# Reshaping a nanobody against ferrous iron transport protein A

Our target is ferrous iron transport protein A from Campylobacterota: MLLHELNIGETAVIDVIHAVGSLKRRLCSLGLAEKESVCVKHYGLFRSTVQVMTESSFIALRKAEAECIEVHKIA

Our starting binder is this nanobody, numbered sequentially along the chain: QVQLVESGGGLVQAGGSLRLSCAASGFTYDIDAEGWYRQAPGKQRELVAAINSGGDANYADFVEGRFTISRGNAKNTVYLQMNSLSVEDTAVYYCATEFIDDGYTYYRYWGQGTQVTVSS

The predicted pose of the binder on its target:
Amino acid sequence: MLLHELNIGETAVIDVIHAVGSLKRRLCSLGLAEKESVCVKHYGLFRSTVQVMTESSFIALRKAEAECIEVHKIA
Amino acid sequence: QVQLVESGGGLVQAGGSLRLSCAASGFTYDIDAEGWYRQAPGKQRELVAAINSGGDANYADFVEGRFTISRGNAKNTVYLQMNSLSVEDTAVYYCATEFIDDGYTYYRYWGQGTQVTVSS
């Protein structure tokens, strides 16, 4: 499933990040990397943005960025 | 300093139309989404419509095709065209903008609101 398909409060593990180059490196530095966990905290207007907690950061992603991140729920 | 200036509210007869405008200034990053909320007396503020940076528009179910959100040519102005208005649309309408900076930090800002009153 994709990152932006999670409900608020759900935690998932990142399976694949389809971003490349500097974007992928930037996301990694913020704790968005394959095999890392992520928790959805909030959505913006009509889910146009998603705010997530990683182990190291609280960050916001645009829907287009979240669509590049495949995840699976924990439990 | 981020500022949102709303205009276009007023009194209109049922079945009539109004066009709300929201002019945004003071942003250092591109706006990621803009929208309209409304708050009727005794009710909670509710989302009406939003448009993202890609031009995708979304509407609350109660809009039922009567409203259209769009951006102006100046890119810092958002419009809400409201047609087929009814008394239930009477509320203060608030503009909201959101953006994400280059550090992936989320921001949201509100206008002061513009009154829309629909008479039967």
């Amino acid at each position: 499933m994709l990152l932006h398909e999670l409900n608020i409060g759900e935690t998932a593990v990142i399976d694949v990040i389809h971003a490349v180059g500097s974007l992928k490196r930037r996301l990694c530095s913020l704790g968005l990397a394959e095999k890392e966990s992520v928790c959805v905290k909030h959505y913006g207007l009509f889910r146009s943005t998603v705010q997530v907690m990683t182990e190291s950061s609280f960050i916001a992603l645009r829907k287009a960025e979240a669509e590049c991140i495949e995840v699976h729920k924990i439990a | 300093q981020v500022q949102l200036v709303e205009s276009g509210g007023g009194l209109v007869q049922a079945g009539g139309s109004l066009r709300l405008s929201c002019a945004a200034s003071g942003f250092t990053y591109d706006i990621d989404a803009e929208g309209w909320y409304r708050q009727a007396p005794g009710k909670q503020r509710e989302l009406v419509a939003a448009i993202n940076s890609g031009g995708d528009a979304n509407y609350a179910d109660f809009v039922e095709g009567r409203f259209t959100i769009s951006r102006g040519n100046a890119k810092n102005t958002v419009y809400l065209q409201m047609n087929s208005l009814s008394v239930e649309d009477t509320a203060v309408y608030y503009c909201a903008t959101e953006f994400i900076d280059d550090g992936y930090t989320y921001y949201r800002y509100w206008g002061q609101g513009t009154q829309v009153t629909v008479s039967s």

Every structure and binding outcome here is computed, not measured.

## E98R/R108K

We begin in the binder's CDR3 with E98R/R108K, which ranks far worse than the start. E98 hydrogen-bonds to the target's L45 backbone, S48 and T49, while binder R108 only grazes that loop. Arginine probably cannot stand in for a hydrogen-bond acceptor, but the variant has no reliable pose to inspect.

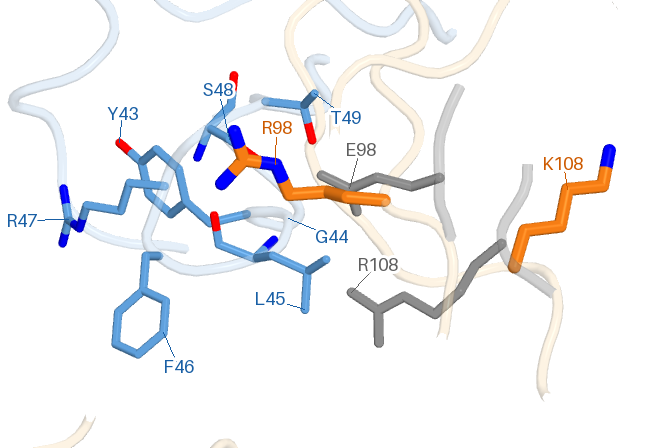
E98R/R108K laid onto the earlier pose, with old side chains gray, new ones orange and target residues Y43 to T49 blue. Here and below, any dashes link polar atoms that lie close in one sampled model; the description keeps to bonds found in a majority of the models.

## E98Y/Y104G

E98Y/Y104G is strongly disfavored by the calculation. Besides the carboxylate at 98, we remove a CDR3 tyrosine that lies against target R26, L27, L30, I59 and L61. Either loss could matter, and the complex cannot be modelled with confidence.

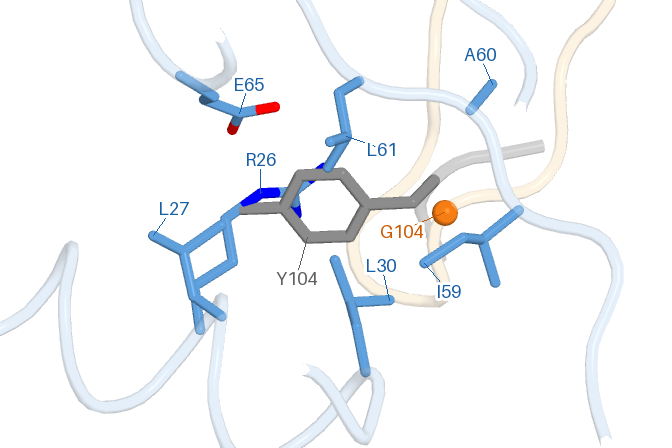
Y104G among target R26, L27, L30, I59 and L61.

## E34R/Y59K

With E34R/Y59K, in CDR1 and CDR2, the ranking is essentially unchanged. Before and after, binder position 34 only brushes target L45, and position 59 only brushes target F46, which may explain why both tolerate a positive charge. The start remains the running best.

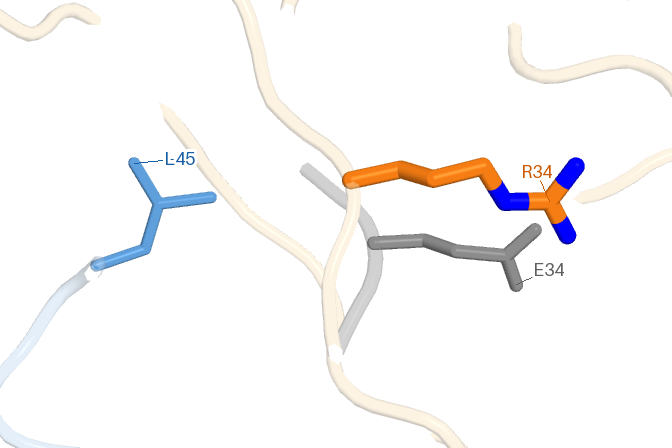
E34R beside target L45.

## G103D/R108E

The CDR3 pair G103D/R108E is predicted to bind better and becomes the running best. Where glycine hardly reaches the target's helix, D103 forms a salt bridge with its R26. Binder position 108 stays peripheral, now grazing target H42. The new charge pair is the likelier explanation, although neither replacement is tested alone.

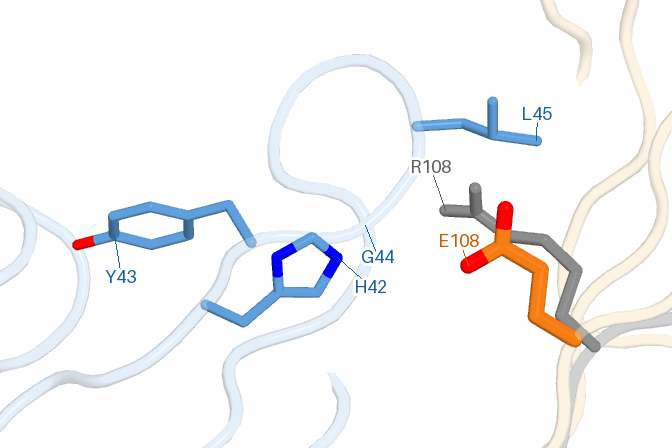
R108E near target H42, Y43, G44 and L45.

## E98D/Y106T

Next is E98D/Y106T, which ranks far worse. Aspartate keeps the charge of E98 but may be too short for its hydrogen bonds to the target loop. Threonine removes a CDR3 ring that rests on target Q51 and A60. No trustworthy pose emerges, so both explanations remain inferences.

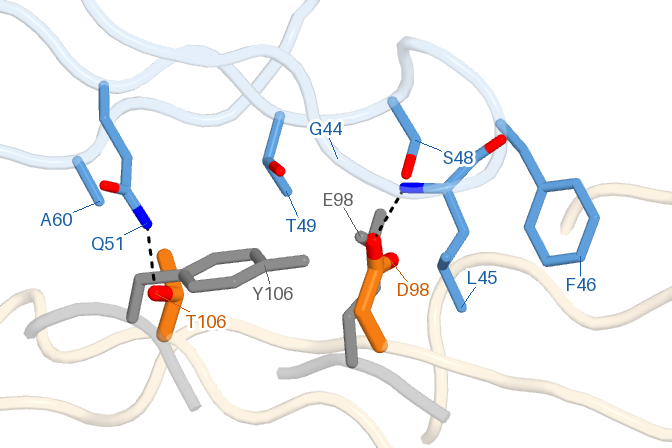
E98D/Y106T with target L45, S48, T49, Q51 and A60.

## A96W/Y104L

The calculation disfavors A96W/Y104L. In CDR3, W96 gains packing against target L45, but binder Y37 loses its own, and E98 loses its hydrogen bond to that residue's backbone. The tryptophan may be crowding its neighbors. Meanwhile, L104 keeps target L30 and I59 but falls short of R26 and L61.

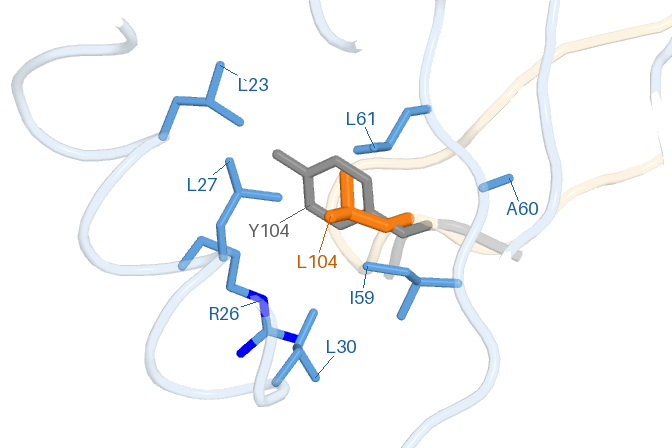
Y104L facing target R26, L30, I59 and L61.

## A33Y/T105K

A33Y/T105K ranks better, and we carry both replacements forward. In CDR1, alanine's contact with target L45 gives way to a tyrosine that lies against F46 and hydrogen-bonds to S48. The binder's framework Y37 gains a hydrogen bond to the target's L45 backbone, though CDR2 loses some packing. Because K105 merely skims target F58, a closer fit around the loop is the plausible reason.

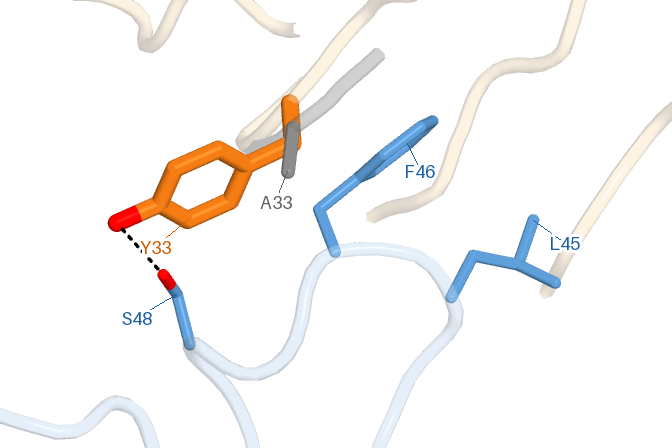
A33Y beside target L45, F46 and S48.

## E34M/F99R

E34M/F99R is favored by the calculation and becomes the running best. Binder position 34 still only grazes target F46, and position 99 in CDR3 has no lasting target contact either way. Elsewhere, binder E98 takes over from Y33 in hydrogen-bonding to target S48, and binder D32 loses its salt bridge to target R62. These contacts do not explain the gain.

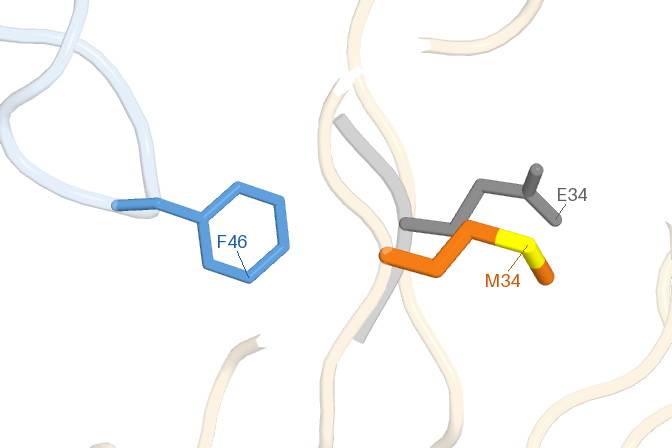
E34M near target F46.

## Y104T/K105A

Predicted binding is far worse with Y104T/K105A. T104 retains the backbone hydrogen bond to target A60 but lets go of R26, L27 and L61, and the neighboring D103 salt bridge disappears. Binder K105 has little contact to lose, so we suspect that threonine is too small to span the target's helix and strand.

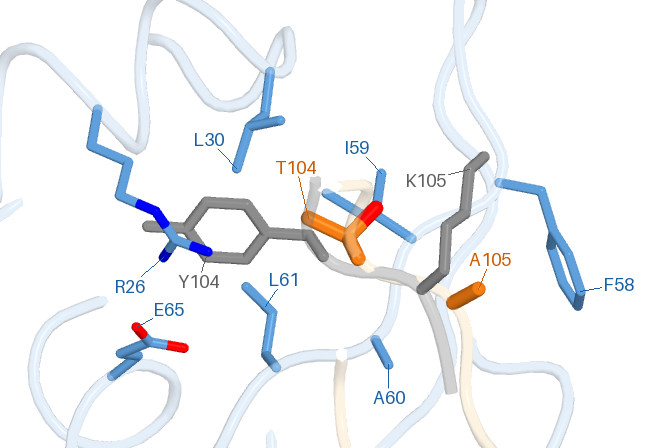
Y104T/K105A with target R26, L30, F58, I59 and L61.

## Y33F/I100P

Y33F/I100P ranks far below the running best. F33 keeps tyrosine's contacts with target F46 and S48. In CDR3, P100 makes a backbone hydrogen bond to target R62 but gives up A60 and L61, and binder E98 loses its bond to target T49. The contacts point toward proline, which may cover the strand poorly and constrain the binder's loop.

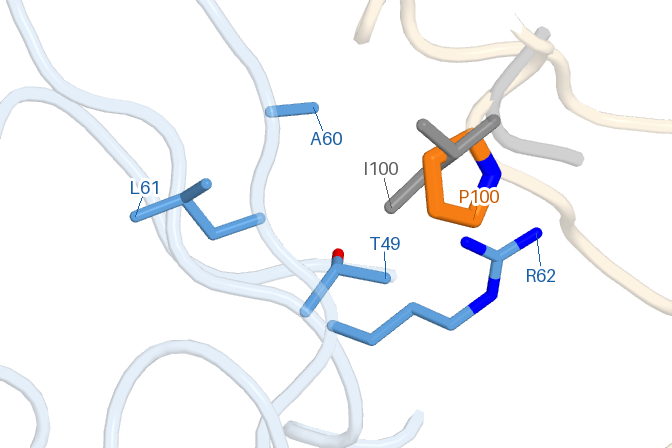
I100P against target T49, A60, L61 and R62.

## Y33A/Y104G

The calculation strongly disfavors Y33A/Y104G. A33 loses the packing against target F46 and S48, while G104 keeps only its backbone hydrogen bond to target A60. The binder shifts, and its D103 separates from target R26. Removing both rings seems to loosen two parts of the interface at once.

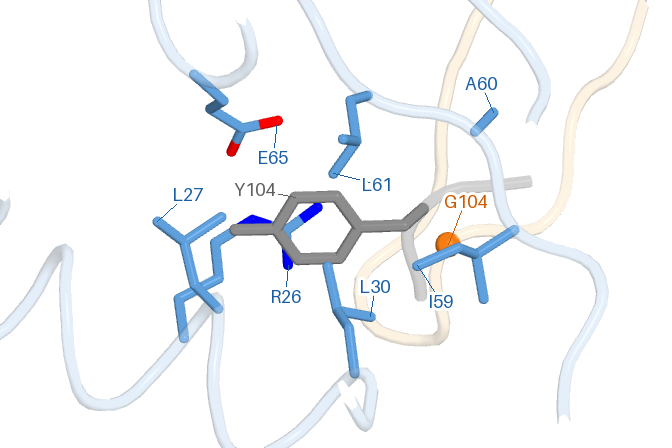
Y104G with target R26, L27, L30, I59, A60 and L61.

## I100V/E108I

I100V/E108I is predicted to bind far worse. Valine, just one carbon smaller, no longer reaches target L61. Binder E108 by now rests against target L45, and isoleucine loses that contact. Binder Y37 and Y106 also lose their hydrogen bonds to the L45 backbone, so the cost may extend beyond the replaced residues.

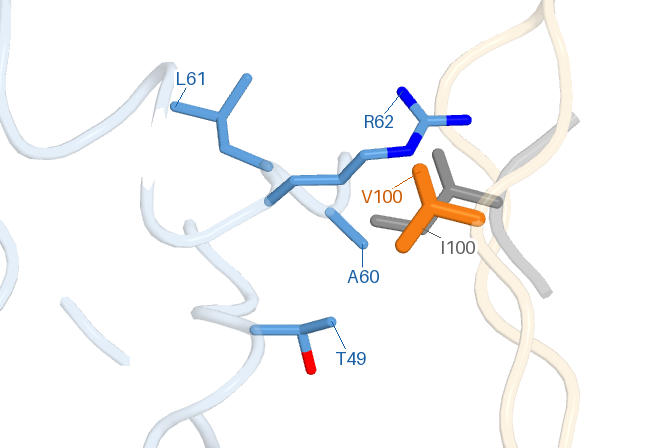
I100V beside target T49, A60, L61 and R62.

## G35M/Y106L

Now take G35M/Y106L, which ranks far worse. In the running best, Y106 lies against target G44, Q51 and A60 and hydrogen-bonds to the L45 backbone. Leucine offers neither ring nor hydroxyl, and methionine adds bulk in CDR1 close to target F46. With no dependable placement for this variant, we cannot tell which matters more.

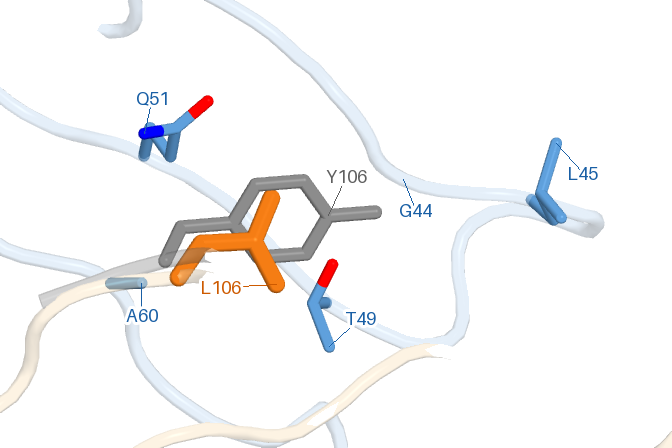
Y106L among target G44, L45, Q51 and A60.

## I100N/Y104F

I100N/Y104F is heavily disfavored by the calculation. F104 preserves tyrosine's contacts and adds target L23. Polar N100 loses target A60 and L61 despite making a backbone hydrogen bond to R62, and binder E98 loses its bond to target T49. This echoes the proline variant and suggests that position 100 is the problem, without establishing that F104 is harmless.

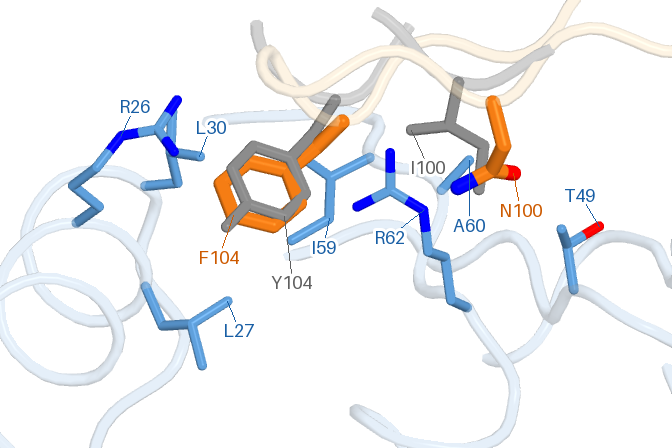
I100N/Y104F with target R26, L30, T49, I59, A60 and R62.

## M34E/Y106F

For M34E/Y106F, the prediction is much worse binding. F106 stays on target Q51 and A60 but loses G44 and the hydrogen bond to the L45 backbone, as binder Y33 and E98 lose touch with target F46. The missing hydroxyl could be responsible, but this variant also undoes part of an earlier favored pair at position 34.

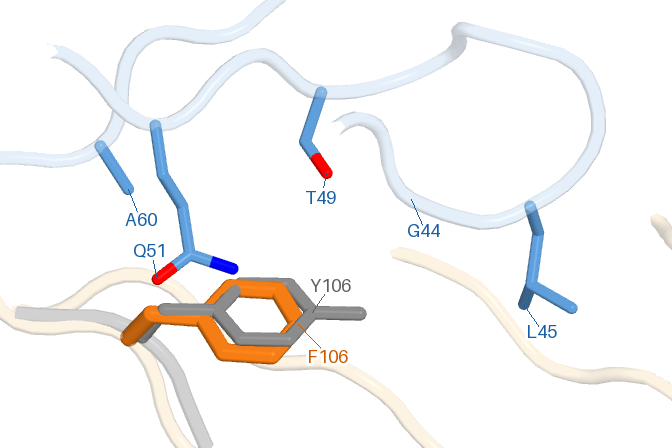
Y106F near target G44, L45, Q51 and A60.

## Y104L/Y106F

Y104L/Y106F ranks far worse than the running best. L104 gives up target R26, L27 and L61, and F106 again loses target G44 and the L45 hydrogen bond. Both side chains remain hydrophobic, which suggests that reach and hydrogen bonding matter beyond simple hydrophobicity.

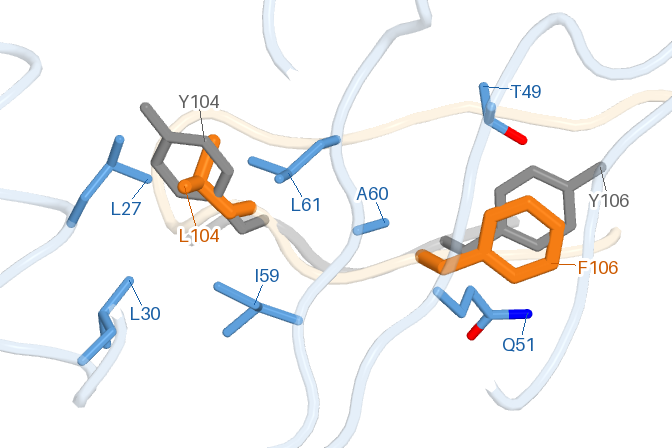
Y104L/Y106F with target L27, L30, Q51, I59, A60 and L61.

## M34D/I100W

M34D/I100W is strongly disfavored by the calculation. Binder I100 fits among target T49, A60, L61 and R62, where tryptophan may be too bulky, and aspartate returns a negative charge to binder position 34. The modelled pose is too uncertain to confirm either cause.

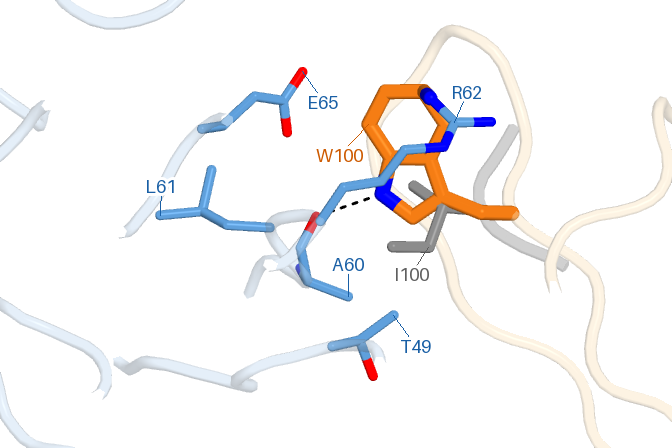
I100W beside target T49, A60, L61, R62 and E65.

## A33Y/E34M/F99R/G103D/T105K/R108E

The best design overall carries these six replacements and is predicted to bind far better than the start, with a confidently modelled interface.

Here is its sequence: QVQLVESGGGLVQAGGSLRLSCAASGFTYDIDYMGWYRQAPGKQRELVAAINSGGDANYADFVEGRFTISRGNAKNTVYLQMNSLSVEDTAVYYCATERIDDDYKYYEYWGQGTQVTVSS

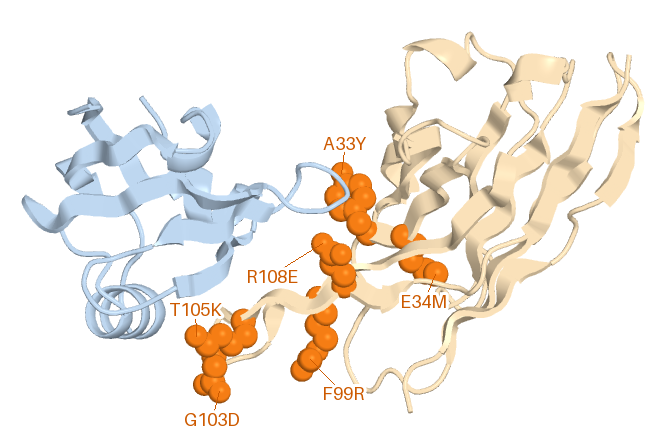
The final complex, with the target pale blue, the binder pale orange and side chains that differ from the start as orange spheres.

So what does this target want from a binder? Every replacement comes paired with another, so our answers for single positions are inferences.

At the target's loop around L45 and F46, the predictions favor hydrogen-bonding groups surrounded by aromatic and hydrophobic packing. Binder E98, Y37 and Y106 all bond to the L45 backbone, and E98 also bonds to target S48 and T49. Binder Y33, L47 and A50 cover target F46, while binder E108 and W110 rest against target L45.

Across the target's helix and strand, they favor a large aromatic residue at binder position 104, spanning target R26, L27, L30, I59 and L61 while its backbone pairs with A60. Beside it, they favor an acidic residue at 103 for target R26, and isoleucine at 100 to cover target A60 and L61.

The predictions argue against shortening E98 or changing its charge, shrinking Y104, taking the ring or hydroxyl from Y106, and making I100 smaller, polar or much larger. Even conservative replacements at these binder positions appear in variants predicted to bind far worse.